Engineer: The target is a phosphopantetheine-binding protein from Angelakisella massiliensis, possibly just one domain of it, and the binder is a 93-residue minibinder.

Target sequence: MNPTADHRVMLEDICAIAARVCQAPEVAGQPDRNLYEDQLMDSLAFLQLLYTLEDRYGVEIYPTRLCQEDFASPRHIAALVERLRCQG

Starting binder: PSKRERVEEAVEELKQNLIEAHPEEPEAVEEGVKILEEIGELIIEGKTEEAKEVVREADKKFPSGPFGEVLMVPKVSLLMLAHEIELEERANQ

This is the structural model for those sequences.
């Protein structure tokens, strides 16, 4: 079984997750929204994002191994998740 | 290693990463280092909710922008470590 066979579905899912943790419903339709420019994602929202991604996609995320671009937008976050699932 | 040793080692590593990431902003780095030390001590004392308040206050001082985004990672890393330690302590009860 390959739960990420359709990357479009994962991107929509990640947009919804980002919208929820940032408490910004508009993000659900904005895969390229920069989550930092409008202060949408603070540190505790980021923490909840990481735990949600780990739980939902079965990945382990080490924040110190990320760069800013890895979580700049829902699309970047989706790319990060795909990279982690491929183990590198 | 003890809880104190684990947290102190993590704080020291995170401080060095922050210093290396922004050699051109020594005053901001010094303030960030103090924030990480404060968070670490609160975690060692088992005061995780107070550590989260320090994180929230630091977010206000360093909002969005390159340095604010860089400081986010070490703060979150310490809160994740605190959670891991709490789970281990409950498992040993």
């Amino acid at each position: 079984m390959n739960p990420t066979a359709d990357h479009r579905v994962m991107l929509e899912d990640i947009c919804a997750i980002a919208a929820r943790v940032c408490q910004a419903p508009e993000v659900a339709g904005q895969p390229d929204r920069n989550l930092y420019e409008d202060q949408l994602m603070d540190s505790l929202a980021f923490l909840q994002l990481l735990y949600t991604l780990e739980d939902r996609y079965g990945v382990e995320i080490y924040p110190t191994r990320l760069c800013q671009e890895d979580f700049a937008s829902p699309r970047h976050i989706a790319a990060l998740v795909e990279r982690l699932r491929c183990q590198g | 290693p003890s809880k104190r040793e684990r947290v102190e080692e993590a704080v020291e590593e995170l401080k060095q990463n922050l210093i290396e990431a922004h050699p051109e902003e020594p005053e901001a780095v010094e303030e960030g280092v103090k924030i990480l030390e404060e968070i670490g001590e609160l975690i060692i004392e088992g005061k995780t909710e107070e550590a989260k308040e320090v994180v929230r206050e630091a977010d206000k001082k360093f909002p969005s922008g390159p340095f604010g985004e860089v400081l986010m990672v070490p703060k979150v890393s310490l809160l994740m470590l605190a959670h891991e330690i709490e789970l281990e302590e409950r498992a040993n009860q």

What is the site like?

Analyst: It is mostly helical. The target offers hydrophobic and aromatic side chains, including Tyr36, Phe46, Leu47, Tyr51 and Phe71, beside polar Asp42 and Ser43. The binder meets them with helices 3 and 4 and the loop between. All structures and outcomes here come from prediction, not measurement, and real binding may differ.

Engineer: Take tryptophan in place of binder Glu69, in helix 4, which lies against target Tyr36 and hydrogen-bonds to target Gln68. Would the prediction prefer this candidate to the starting design?

Analyst: Yes, it is predicted to bind far better, and it becomes the baseline. Trp69 rests against target Tyr36, Phe46, Gln68 and Phe71, and makes a backbone hydrogen bond with that tyrosine, as binder Gly65 now does too. The large indole probably fills an aromatic hollow that suits a charged glutamate poorly.

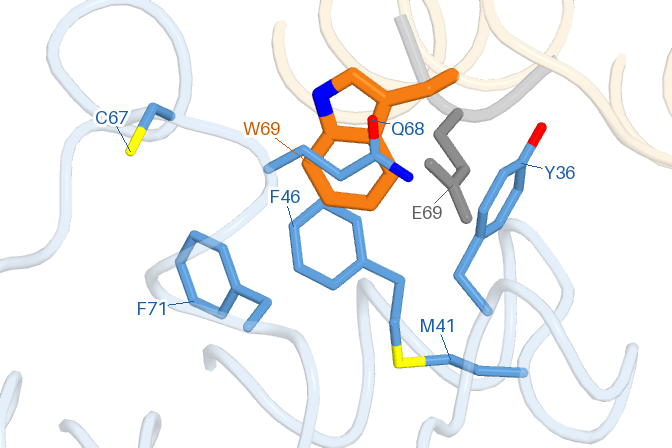
Tryptophan in place of binder Glu69 near target Tyr36, Phe46, Gln68 and Phe71, with the old side chain gray, the new one orange and target residues blue. Each close-up shows one of several predicted models, with close polar atoms joined by dashes; the text goes by what most predictions agree on, which may be fewer bonds.

Engineer: Now asparagine in place of binder Pro74 and threonine in place of Ser77, both in helix 4. The proline has no consistent contact, and the serine grazes target Pro63 and Thr64. Is predicted binding worse?

Analyst: No, it is predicted to be better, and both mutations join the baseline. Thr77 settles against target Thr64, which Asn74 only brushes, and binder Gly65 gains a backbone hydrogen bond to target Glu37. The extra methyl may improve packing, and removing proline may relax the helix, but the credit cannot be divided.

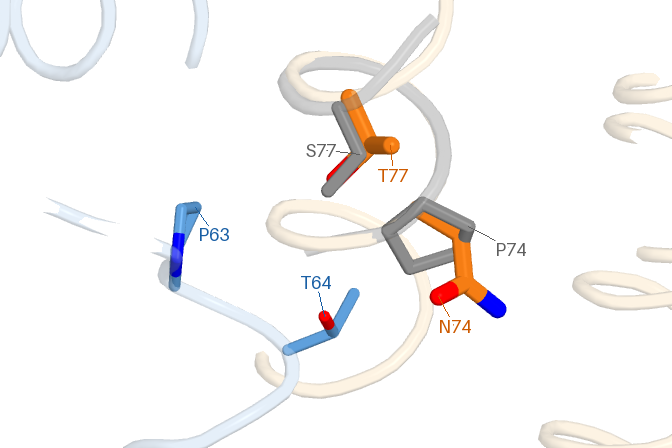
Threonine in place of binder Ser77 and asparagine in place of Pro74, near target Pro63 and Thr64.

Engineer: Claim: valine in place of binder Leu79, a helix 4 residue touching target Leu47, improves predicted binding. Agree or disagree?

Analyst: Disagree; it comes out about equal, so leucine stays. Valine still reaches target Leu47, suggesting that a smaller hydrophobic side chain suffices.

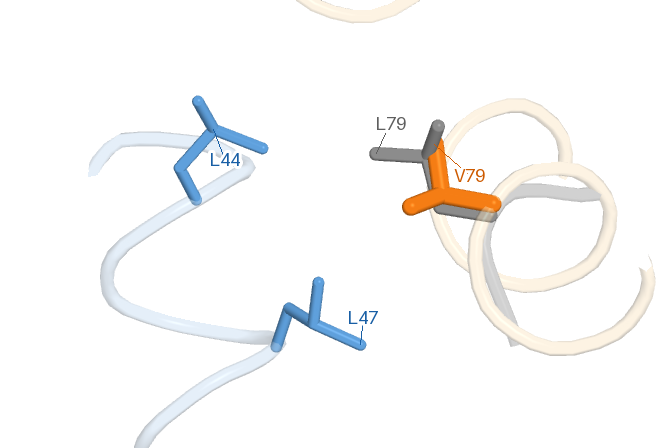
Valine in place of binder Leu79, near target Leu44 and Leu47.

Engineer: Consider alanine in place of binder Ser64 with glycine in place of Asn74. The serine, in the loop, has a backbone hydrogen bond with target Tyr36; the asparagine skims target Thr64. Would the prediction prefer this candidate?

Analyst: No, neither it nor the baseline is predicted to bind better, so the baseline stands. Ala64 leans on target Tyr36 and Glu37 without that bond, and Gly74 makes no lasting contact. Neither old side chain seems essential.

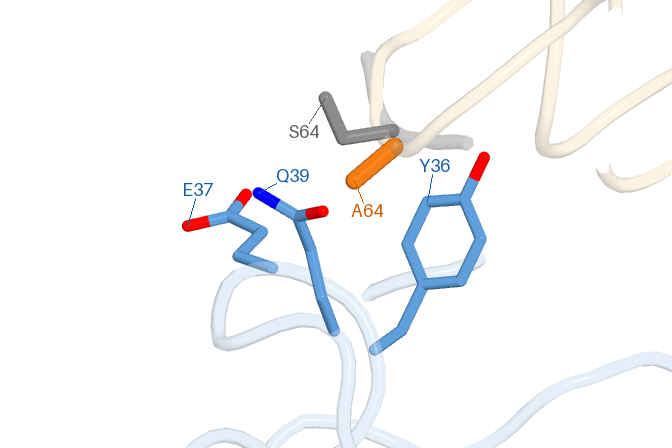
Alanine in place of binder Ser64, near target Tyr36, Glu37 and Gln39.

Engineer: Binder Asp59, in helix 3, hydrogen-bonds to the backbone and side chain of target Ser43, close to the like charge of target Asp42. With lysine in its place, is predicted binding worse?

Analyst: Yes, it is predicted to be worse, and aspartate stays. Lys59 touches target Asp42 but gives up the bonds to Ser43. A short carboxylate can accept hydrogen bonds where lysine cannot, and that apparently outweighs the charge repulsion.

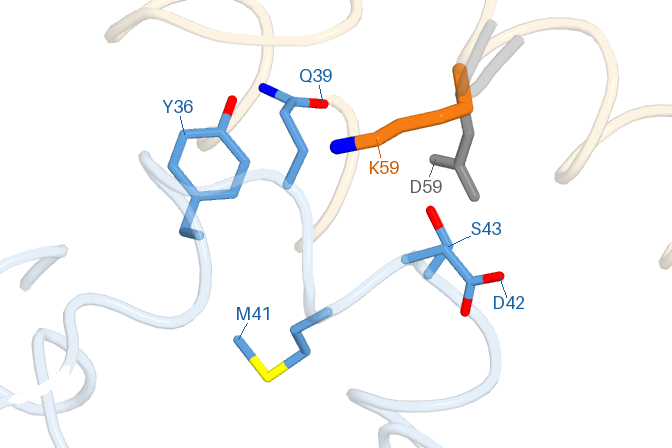
Lysine in place of binder Asp59, near target Asp42 and Ser43.

Engineer: Claim: alanine in place of binder Gly68, which grazes target Tyr36 from helix 4, improves predicted binding. Agree or disagree?

Analyst: Disagree; the prediction is about level, and glycine stays. Alanine touches the tyrosine just as lightly, while binder Ser64 and Gly65 lose their backbone bonds to target Tyr36 and Glu37, respectively. Those bonds appear expendable.

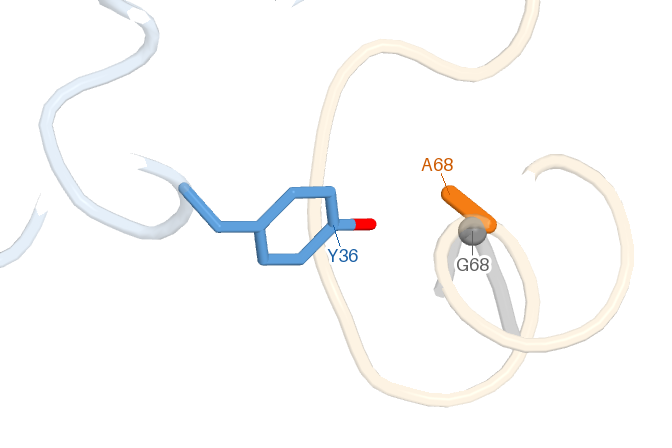
Alanine in place of binder Gly68, beside target Tyr36.

Engineer: Pair alanine in place of binder Gly68, beside target Tyr36, with methionine in place of Lys75, which hydrogen-bonds to target Ser43 from helix 4. Would this candidate be preferred in the prediction?

Analyst: No, expected binding is about the same, and neither mutation is kept. Ala68 again brushes the tyrosine, and Met75 only skims target Ser43. Since alanine alone is neutral, the lysine's bond probably adds little.

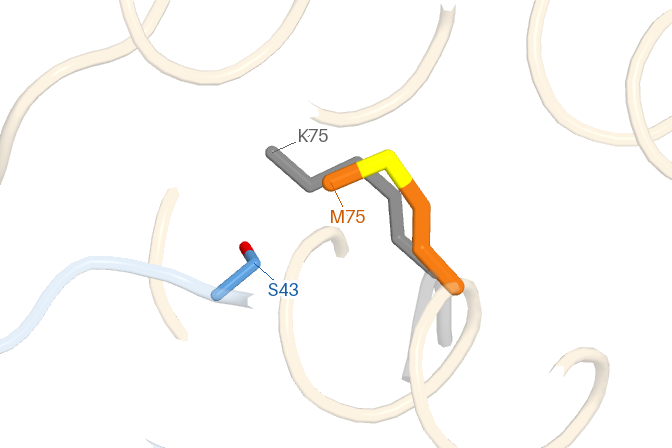
Methionine in place of binder Lys75, beside target Ser43.

Engineer: Next is phenylalanine in place of binder Leu14, in helix 1, and aspartate in place of binder Pro63, in the loop. The leucine grazes target Thr64, and the proline rests on target Gln39. Is predicted binding worse?

Analyst: No, it is about the same, and the baseline holds. Phe14 meets target Thr64 more fully, and Asp63 makes a backbone hydrogen bond with target Tyr36, while binder Ser64 and Gly65 rearrange their contacts. The loop seems to trade one set of interactions for another.

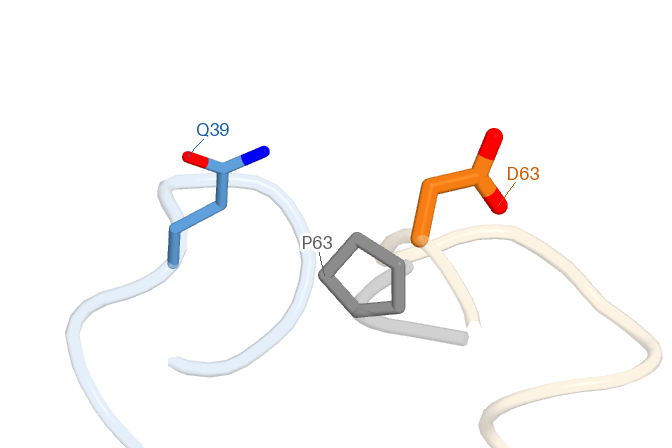
Aspartate in place of binder Pro63, near target Gln39.

Engineer: Claim: glutamate in place of binder Ser64, with alanine in place of Gly68, improves predicted binding. The serine has its backbone bond with target Tyr36, which the glycine brushes. Agree or disagree?

Analyst: Disagree; they are modelled as about equal, so neither is adopted. Glu64 only grazes target Tyr36 and Gln39, and Ala68 stays in light contact with the tyrosine. The added charge may be tolerated because it remains exposed to water.

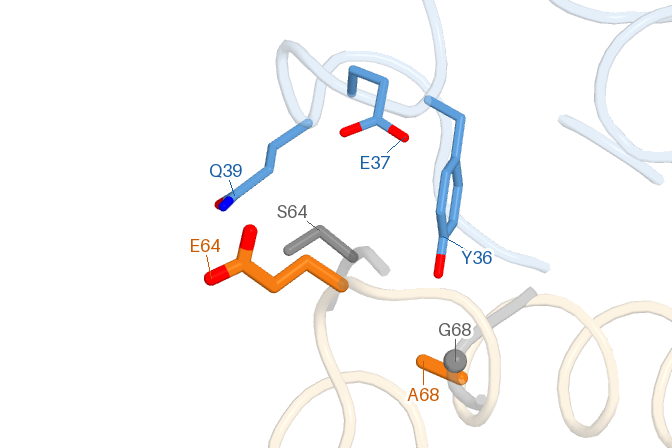
Glutamate in place of binder Ser64 and alanine in place of Gly68, near target Tyr36, Glu37 and Gln39.

Engineer: Would the prediction prefer tyrosine in place of binder Ser64, the loop residue bonded to target Tyr36?

Analyst: No, neither is predicted to bind better, and serine stays. Tyr64 lies against target Tyr36 and Gln39, but the backbone bond goes, as does binder Gly65's bond to target Glu37. The new packing may merely offset those losses.

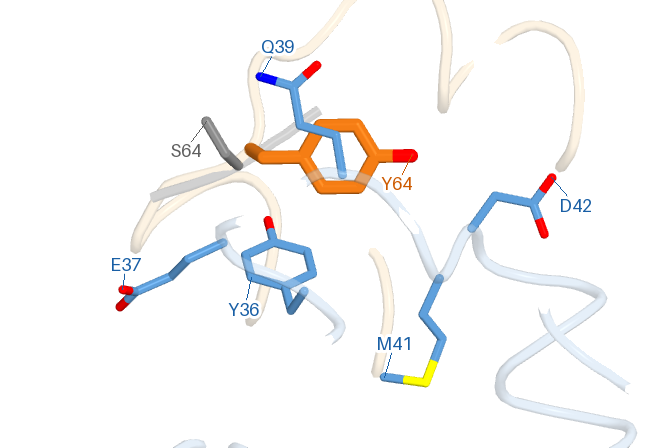
Tyrosine in place of binder Ser64, near target Tyr36, Glu37 and Gln39.

Engineer: Take glutamate in place of binder Lys34, in helix 2 without regular target contact, and histidine in place of Ser64, with its bond to target Tyr36. Is predicted binding worse?

Analyst: No, it is about level, and the baseline is unchanged. Glu34 also stays clear of the target. His64 keeps the backbone bond and touches target Gln39. Position 64 appears indifferent to side-chain size and chemistry.

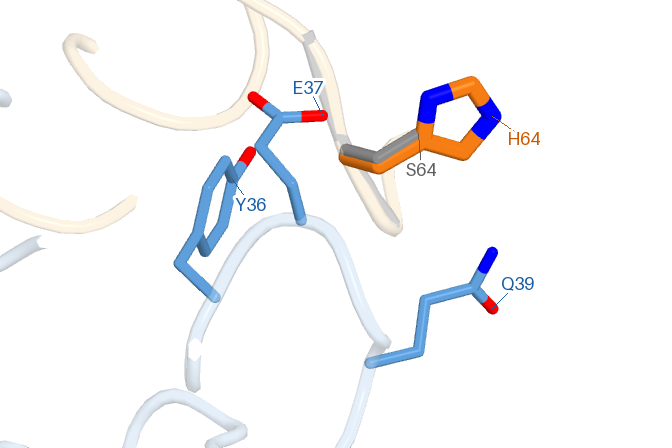
Histidine in place of binder Ser64, near target Tyr36, Glu37 and Gln39.

Engineer: Claim: methionine in place of binder Gly65, with glutamine in place of Val76, improves predicted binding. The loop glycine makes backbone bonds with target Tyr36 and Glu37; the valine, in helix 4, sits against target Ser43, Phe46 and Leu47. Agree or disagree?

Analyst: Disagree; it is predicted to bind far worse and is discarded. The binder cannot be placed reliably, so its new contacts are unknown. Glutamine may bring a polar amide into a hydrophobic patch, or methionine may disrupt a turn that needs glycine. Either or both could be responsible.

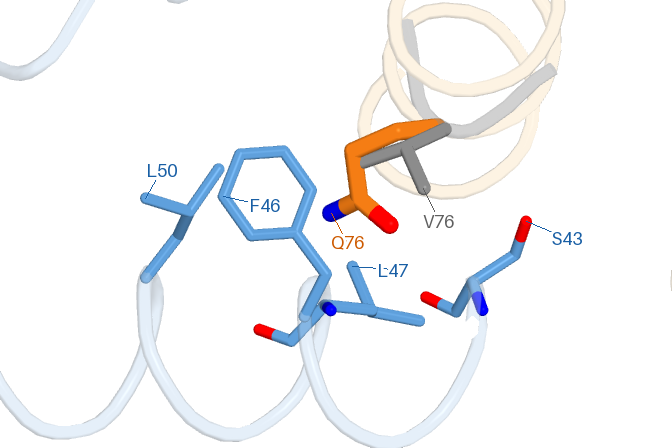
Glutamine in place of binder Val76, near target Ser43, Phe46, Leu47 and Leu50.

Engineer: Consider alanine in place of binder Met72 and isoleucine in place of Val73, both in helix 4. The methionine spans target Tyr36, Asp42, Ser43 and Phe46; the valine touches target Pro63 and Thr64. Would the prediction prefer this candidate?

Analyst: No, the baseline is predicted to bind far better and remains. Ala72 only grazes target Ser43. Ile73 keeps the valine's contacts and adds target Phe46, while binder Gly65 loses its backbone bonds. A cavity left by methionine is the likely cause, though neither mutation is tested alone.

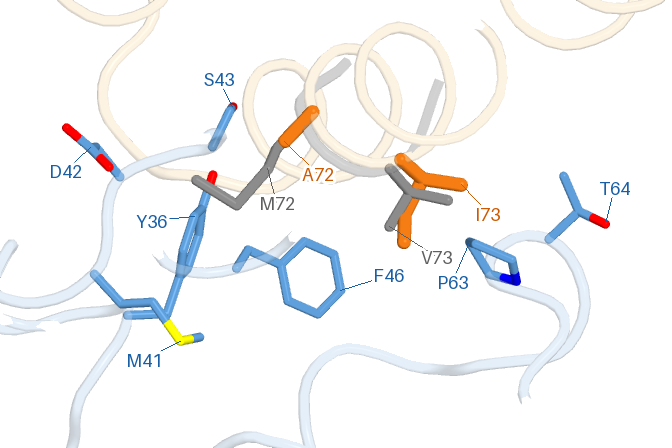
Alanine in place of binder Met72 and isoleucine in place of Val73, near target Tyr36, Ser43, Phe46, Pro63 and Thr64.

Engineer: In the binder's loop, take serine in place of Phe62, which brushes target Tyr36, and isoleucine in place of Pro63, which touches target Gln39. Is predicted binding worse?

Analyst: No, it is about the same, and neither is carried forward. Ser62 has no persistent contact, and Ile63 meets target Asp42 instead. This stretch of loop seems adaptable.

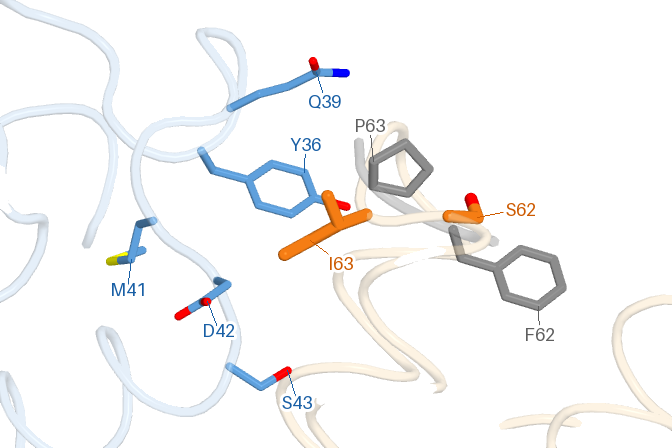
Isoleucine in place of binder Pro63 and serine in place of Phe62, near target Tyr36, Gln39 and Asp42.

Engineer: Claim: glycine in place of binder Lys75, the helix 4 partner of target Ser43, improves predicted binding. Agree or disagree?

Analyst: Disagree; it is computed to be about equal, so lysine stays. Gly75 loses touch with the target. As with methionine, the hydrogen bond appears dispensable, unlike those that binder Asp59 makes to the same serine.

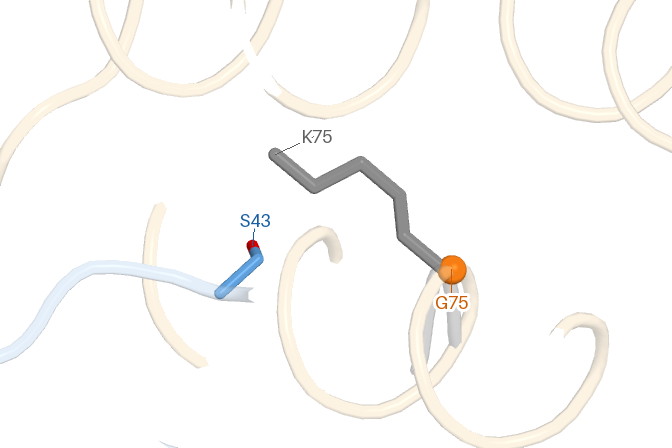
Glycine in place of binder Lys75, beside target Ser43.

Engineer: Binder Arg56, in helix 3, lies against target Leu44. Would the prediction prefer histidine in its place?

Analyst: No, expected binding is about equal, and arginine stays. His56 leaves the leucine and just brushes target Asp42, so that packing probably contributes little.

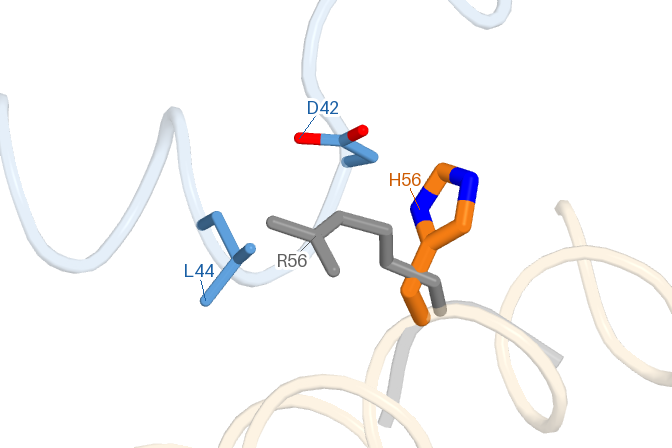
Histidine in place of binder Arg56, near target Asp42 and Leu44.

Engineer: With leucine in place of binder Phe62, the loop residue skimming target Tyr36, is predicted binding worse?

Analyst: No, it is about the same, and phenylalanine stays. Leu62 makes no regular contact, and the loop sheds some backbone bonds to target Tyr36 and Glu37. The ring seems peripheral to the interface.

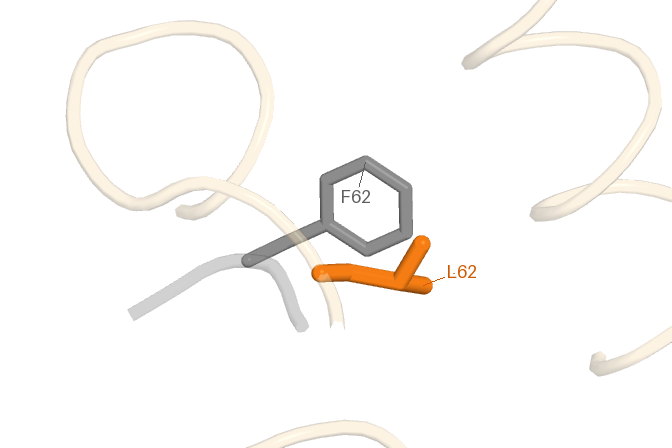
Leucine in place of binder Phe62, with no target residue close enough to be drawn.

Engineer: Claim: tyrosine in place of binder Pro66, with isoleucine in place of Gly68, improves predicted binding. Early in helix 4, the proline grazes target Gln68 and the glycine target Tyr36. Agree or disagree?

Analyst: Disagree; it is predicted to bind far worse, and the baseline stands. Tyr66 still only brushes target Gln68, Ile68 loses the target's tyrosine, and some loop bonds disappear. Neutral candidates lose those bonds too, so the contacts don't explain the drop. Isoleucine may be too bulky where alanine fits, or proline may be needed to start the helix.

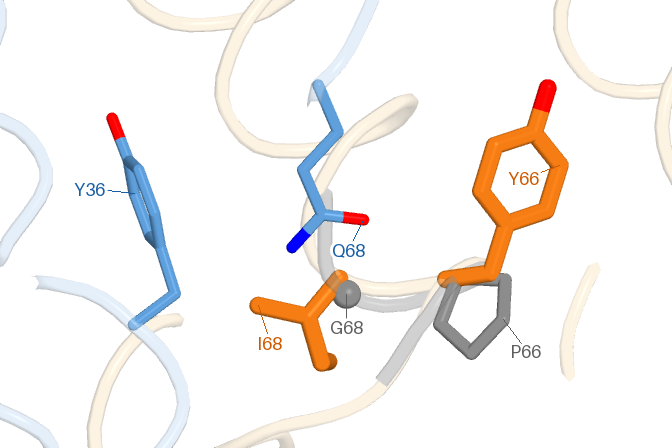
Tyrosine in place of binder Pro66 and isoleucine in place of Gly68, near target Tyr36 and Gln68.

Engineer: Which design is best overall?

Analyst: The one carrying Trp69, Asn74 and Thr77. It is predicted to bind far better than the start, with a confidently modelled interface.

Final binder: PSKRERVEEAVEELKQNLIEAHPEEPEAVEEGVKILEEIGELIIEGKTEEAKEVVREADKKFPSGPFGWVLMVNKVTLLMLAHEIELEERANQ

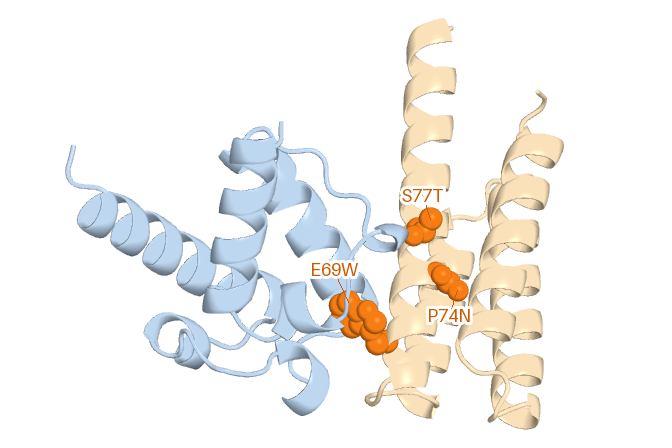
The final complex, with the target pale blue, the binder pale orange and the side chains that differ from the start as orange spheres.

Engineer: What does this target want from a binder?

Analyst: The predictions favor a hydrophobic face on helix 4, led by a large aromatic at binder position 69 among target Tyr36, Phe46 and Phe71. Beside it they favor a long hydrophobic side chain at 72 and a compact one at 76, though that evidence comes from paired mutations. Binder Val73, Leu79, Met80 and His83 extend the face across target Pro63, Leu47 and Tyr51. Asn74 and Thr77 are favored together near target Thr64, and binder position 59 wants a short hydrogen-bond acceptor for target Ser43.

Binder positions 56, 62 to 64 and 75 tolerate the changes tried without predicted gain. The predictions argue against lysine at 59 and, less certainly, against shrinking 72, making 76 polar, or putting bulky side chains at 65, 66 and 68, where the loop turns into the helix.